# Mutations at the interface of a nanobody and a plant X8 domain

The target was an X8 domain-containing protein from flowering plants (Mesangiospermae). The site combined a helical surface bearing aromatic and charged side chains with neighbouring loops that offered backbone groups for hydrogen bonding.

Target sequence: MNFSFHNQWMGASEKFVSHFFKSKLLIYGNMATKCLFKCLGGEFEQWCVADEQIPDDELQMALDWACGKGGANCSSIQPNQPCFNPNTVKDHASFAFNNYFQSFKHQGGSCFFKGAAIITELDPSHGSCQYEFIP

Starting nanobody, 121 residues: EVQLVESGGGVVQPGGSLRLSCAASGFTISTYVMYWYRQAAGIERELIARILRDGTLLYVDSVKGRFTISRDNSENTMYLQMNSLRAEDTGLYYCAKENSDDDDFDGPPIWGQGTLVTVSS

Co-folded model of the target and the binder:
């Protein structure tokens, strides 16, 4: 099949197909399919979220650091904001950790948080709460 | 003056067991998050186990059910019991202490010198 693209049509269509294909691999693909995608030069987007095994008091300490001295923008997890609900430490920490990670990953920032965070390749966004990914 | 000294590494056959020790000085291990890491040749150090301040034990999937972290507060020593060892467990094993600076949750831990574990027939 020949995939000749016009500038305008090819750009929009190619991005659209790539997003759908990547999402299907993450949801329905097995490990072998994901390995083939990476071997062909594909990359999965990554987010930094709270490790669900970590107790809330440890997560709260890391959340407070991320939103404060860490420099994450935590306005979205305040009351009446898109990421406030669910109102749990785990969900709030996940948002703050990801905001920090995406903002600073090219400036030495990481997804460590004293071991309270993990990397996920599944988009954690839900409802009106959007977790950014910054290339 | 914080020091971490690992010991107990050695050569073992697949399916075998080893117990690693991490003797700590200059701090009290029960008041900090402590870690075990490993590093195979040519790759970055990998976190494999944690013991939290409240004593909660956490493991990565690749070692869960085979490795057990523990500590003896009277000897200020942490342990890693490794059972059902596999060739892929070969590497340099480090204990580590969380960075005590509350101003840096993204800072690296404080490392020991490492102890070598070789799993081969």

All structures and binding effects described here were computed, not measured. Residues are numbered sequentially along each chain, not by an antibody scheme, and every mutation was in the binder.

## D103Q

In CDR3, D103 formed a salt bridge with target K69 and a backbone hydrogen bond to target W65. Glutamine shifted predicted binding unfavorably relative to the start, which was retained. The mutant could not be placed reliably, but the missing negative charge near K69 was a plausible cause.

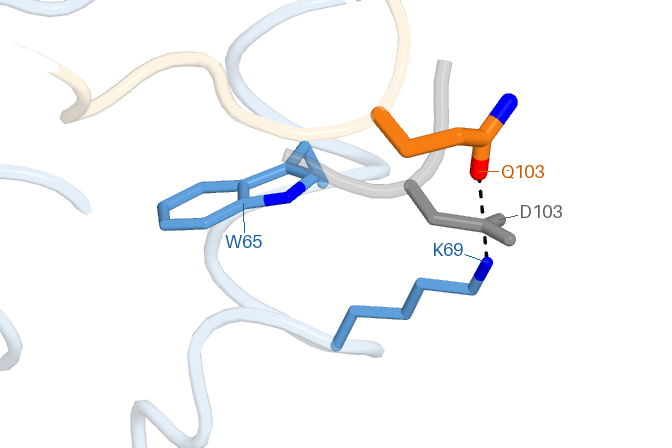
D103Q, with the old side chain in gray, the new one in orange, and target W65 and K69 in blue. These views use one predicted model apiece and draw its polar contacts as dashes; the text counts only contacts that most of the models share.

## D106G

D106, also in CDR3, lay against target W65, Y100, G109 and S110, hydrogen bonding to Y100 and S110. The computed verdict on glycine was greatly improved binding, and the mutation was carried forward.

The backbone of G106 now bonded to Y100 and S110. The pose shifted, and binder R53 left both its salt bridge with target E58 and its like-charge approach to target K114. Removing the side chain probably let the loop settle more comfortably.

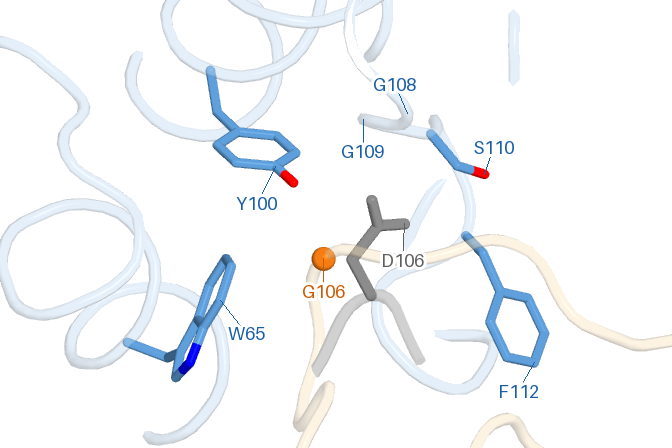
D106G among target W65, Y100, G109 and S110.

## Y35F

Y35 in CDR1 rested on target F112 and K114 and hydrogen bonded to the K114 backbone. The Y35F mutant was predicted to lose affinity and was set aside. Phenylalanine touched target G115 instead, suggesting that in this background the hydroxyl helped position the ring.

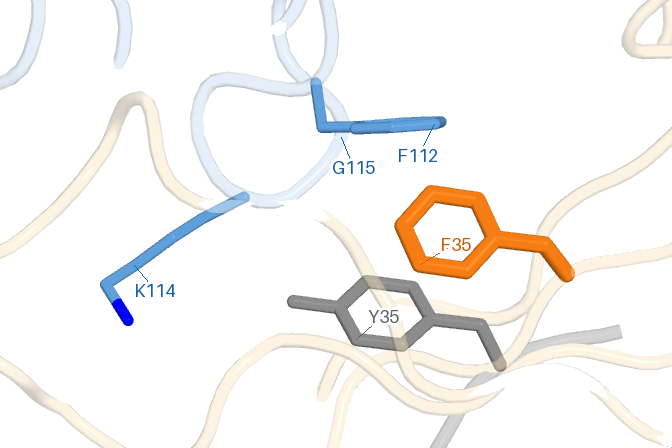
Y35F beside target F112, K114 and G115.

## D104L+G106H

D104 in CDR3 only grazed target W65 and K114, while the G106 backbone bonded to target Y100 and S110. Together, the mutations seemed highly unfavorable to modelled binding and were dropped. No dependable pose emerged. Histidine may have crowded the site, but its effect could not be separated from the leucine's.

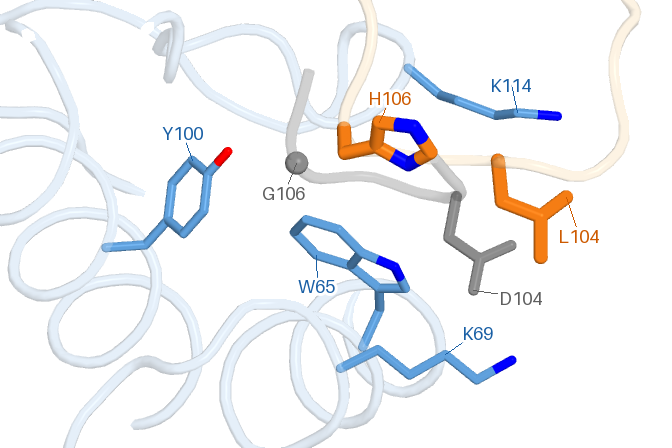
D104L+G106H with target W65, K69, Y100 and K114.

## P109Y

Binder P109, late in CDR3, sat against target F112. After P109Y, the binder was predicted to hold on far more loosely than the best design so far, so proline stayed.

Tyrosine found no lasting partner. The pose moved, bringing framework I43 and E44 against target Q46, and binder G106 lost its hydrogen bonds. Proline's rigid ring had probably supported the loop's shape.

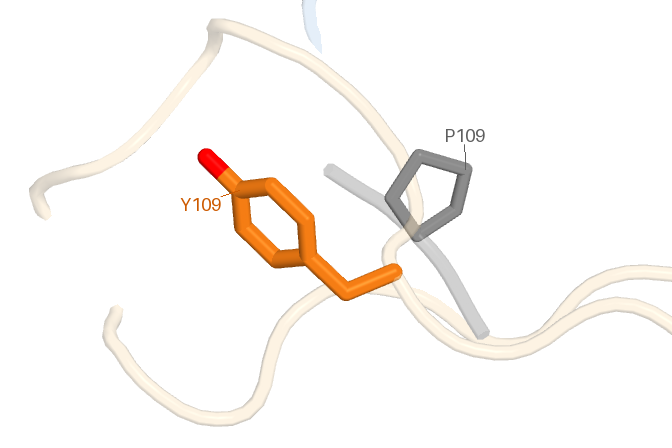
P109Y, with the old binder laid onto the new pose and no target residue near enough to draw.

## L52E+E98D

L52 in CDR2 had no persistent target contact at this stage, and E98 in CDR3 formed a salt bridge with target K114. The pair shifted computed binding favorably, and both joined D106G.

The shorter D98 kept the salt bridge, while E52 came near the like charge of target E58. These contacts did not explain the gain, and neither mutation could be credited alone.

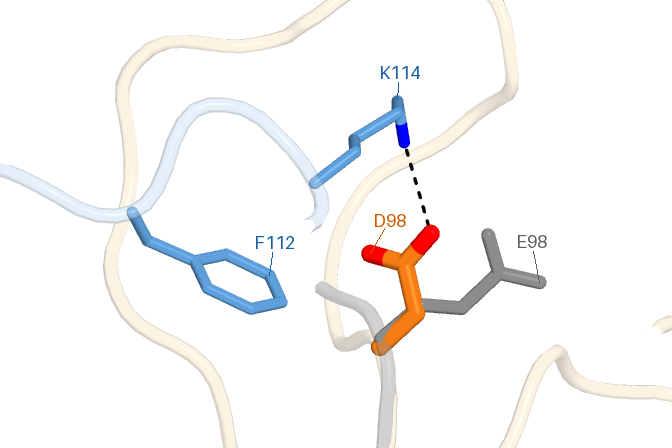
The E98D mutation of this pair, near target F112 and K114.

## F105D

F105 in CDR3 nestled among target M61, A62, W65, F113 and K114, its backbone bonded to that of F113. With aspartate, the verdict was worse predicted binding, and phenylalanine stayed.

D105 kept the backbone bond but no longer reached M61 or A62. A short, charged side chain was probably a poor match for this largely hydrophobic pocket.

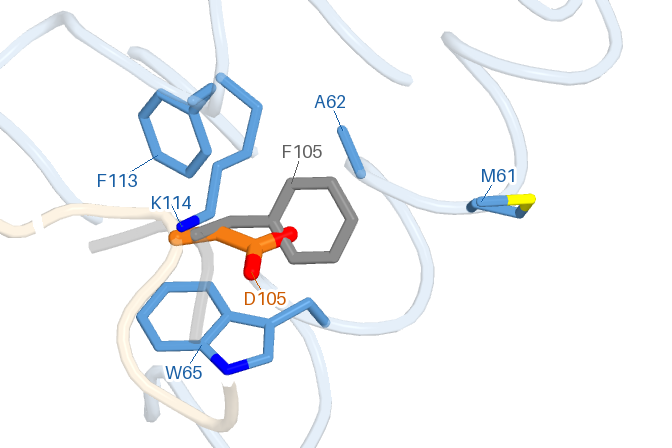
F105D among target M61, A62, W65, F113 and K114.

## F105W+G106N

F105 occupied that pocket, and next to it G106 bonded through its backbone to target Y100 and S110. The double mutant was predicted to lose a great deal of affinity and was not kept.

W105 still occupied the pocket, and N106 hydrogen bonded to Y100 and S110, but binder Y35, D98 and D101 lost polar contacts with target K114. Added bulk at either position may have unseated the loop.

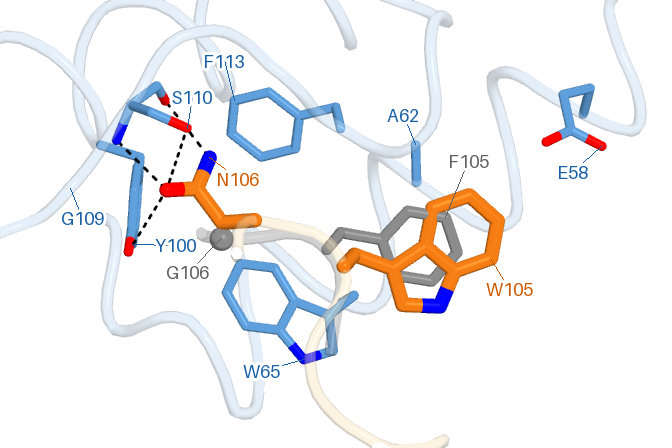
F105W+G106N with target E58, A62, W65, Y100, S110 and F113.

## P108R

Binder P108 in CDR3 leaned on target S110. Arginine seemed inconsequential for modelled binding and was not adopted. It hydrogen bonded to the backbone of target G108 and G109, while binder D103, F105 and G106 gave up backbone bonds. The gains and losses may have cancelled.

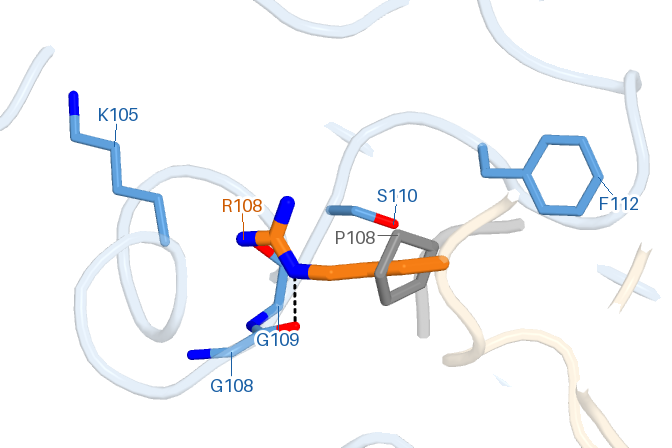
P108R near target G108, G109 and S110.

## Y35F+D101E

Y35 bonded to the backbone of target K114, and D101 in CDR3 used its own backbone to reach the same residue. After both mutations, the binder was expected to hold on about as tightly as the best design so far, which stood unchanged.

E101 preserved the backbone bond, and F35 lost its hydrogen bond but stayed against target F112 and K114. That retained packing might explain why Y35F was tolerated here, whether through D101E or the L52E+E98D background.

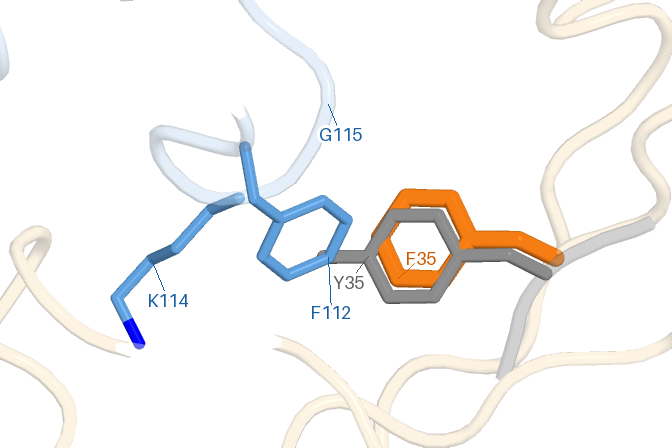
The Y35F mutation of this pair, beside target F112, K114 and G115.

## G107A

G107 in CDR3 made a backbone hydrogen bond to target S110. For alanine the computed verdict was improved binding, and this mutant became the best design so far.

A107 merely brushed target S110 and F112, and binder D104 and G106 lost backbone bonds to target K114 and Y100, respectively. The contacts did not account for the improvement, though alanine may have stiffened the loop.

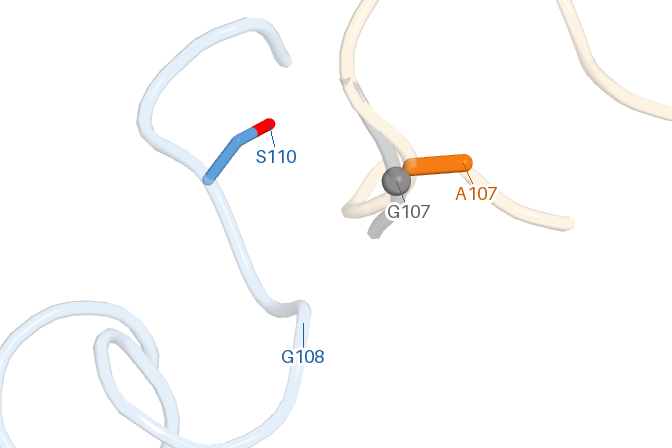
G107A next to target G108 and S110.

## G106L

G106 now engaged target S110 through backbone hydrogen bonds. The G106L mutant was predicted to suffer a large loss of affinity and was discarded. Its placement was uncertain, so crowding by leucine remained only an inference.

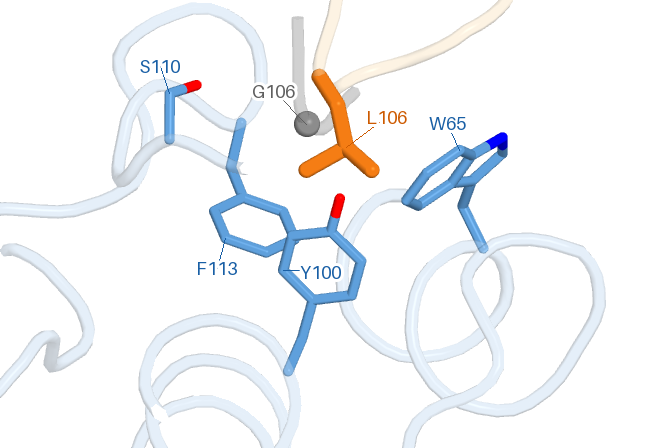
G106L with target W65, Y100, S110 and F113.

## G106V

Valine replaced the same glycine, whose backbone held target S110. It appeared unfavorable to modelled binding, and glycine remained.

V106 contacted target W65, Y100, S110 and F113, but binder D98 lost its salt bridge to target K114, and binder Y35 and P108 lost packing. Making room for the side chain apparently disturbed the surrounding interface.

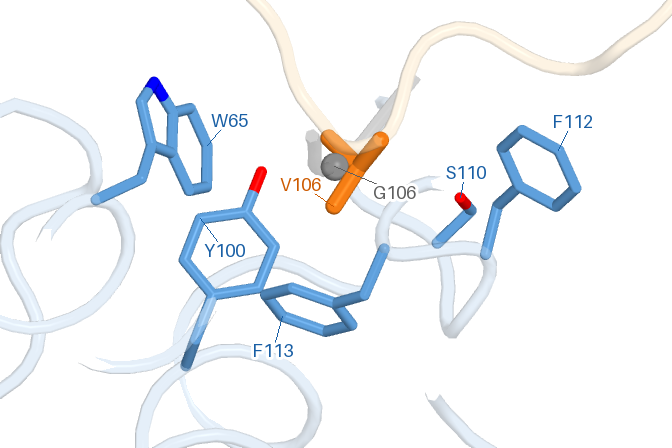
G106V among target W65, Y100, S110 and F113.

## D102E

D102 in CDR3, salt bridged to target K114 at the start, by now made only glancing contact with it. Glutamate left predicted binding where it was and was not retained. E102 was equally peripheral, which likely made its extra length immaterial.

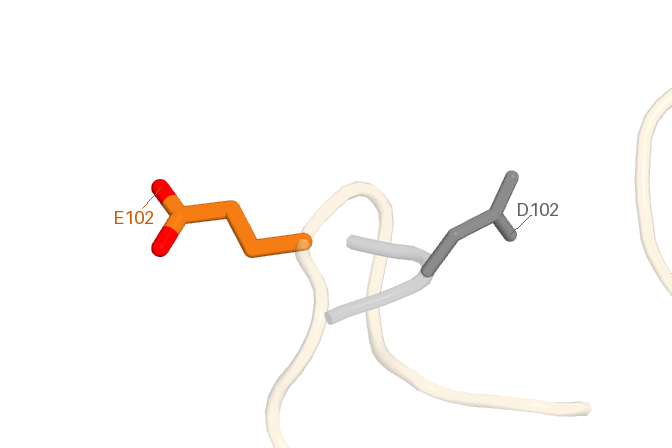
D102E, with the old binder superposed on the new pose and no target residue close enough to show.

## G106D

This mutation restored the starting aspartate in place of the glycine bonded to target S110. The verdict was much worse computed binding, so glycine was kept.

D106 lay against target W65 and hydrogen bonded to target Y100, yet binder D98 lost its bridge to target K114 and binder P108 left S110. As with valine, local contacts seemed to come at the expense of the wider fit.

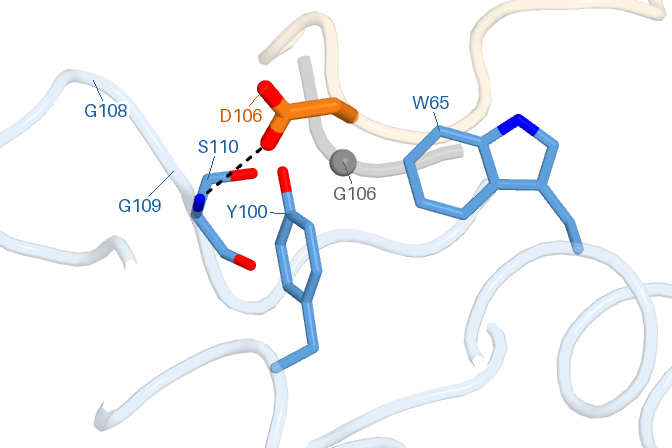
G106D beside target W65, Y100, G109 and S110.

## G106L+A107L

G106 bonded to target S110, while A107 lightly touched target S110 and F112. With leucine at both, the binder was predicted to hold on far more loosely than the best design so far, and the pair was rejected.

L106 met target W65 and L107 skimmed F112, while binder D103 and F105 lost backbone bonds to target W65 and F113. G106L alone had been very costly, so the part played by A107L was unclear.

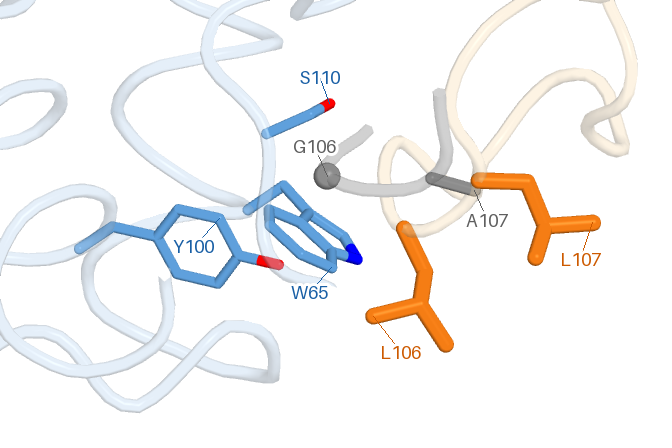
G106L+A107L with target W65, Y100 and S110.

## The best design: L52E+E98D+D106G+G107A

The best design overall carried these four mutations and was predicted to bind far better than the start, with a confidently modelled interface.

Final sequence: EVQLVESGGGVVQPGGSLRLSCAASGFTISTYVMYWYRQAAGIERELIARIERDGTLLYVDSVKGRFTISRDNSENTMYLQMNSLRAEDTGLYYCAKDNSDDDDFGAPPIWGQGTLVTVSS

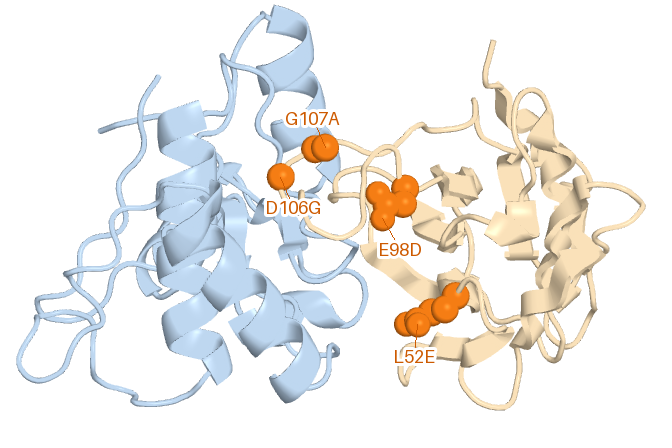
The final complex, with the target in pale blue, the binder in pale orange, and side chains that differ from the start as orange spheres.

The predictions favored an interface carried mainly by CDR3. Binder position 105 suited phenylalanine, filling the pocket formed by target M61, A62, W65 and F113. Position 106 called for glycine, with its backbone against target S110. Alanine was preferred to glycine at 107, and proline to tyrosine at 109, against target F112.

Around this core, the models favored acidic side chains facing the target's lysines, with binder D98 at K114 and D103 at K69. Tyrosine was the safer choice at binder position 35, while E52 was supported only in combination with D98. P108R and D102E were tolerated without benefit.

The changes to avoid were a side chain at binder position 106, a small charged residue at 105, a bulky replacement for P109, and loss of the charge at 103. Extra local contacts did not improve predicted binding when the rest of the loop lost its fit.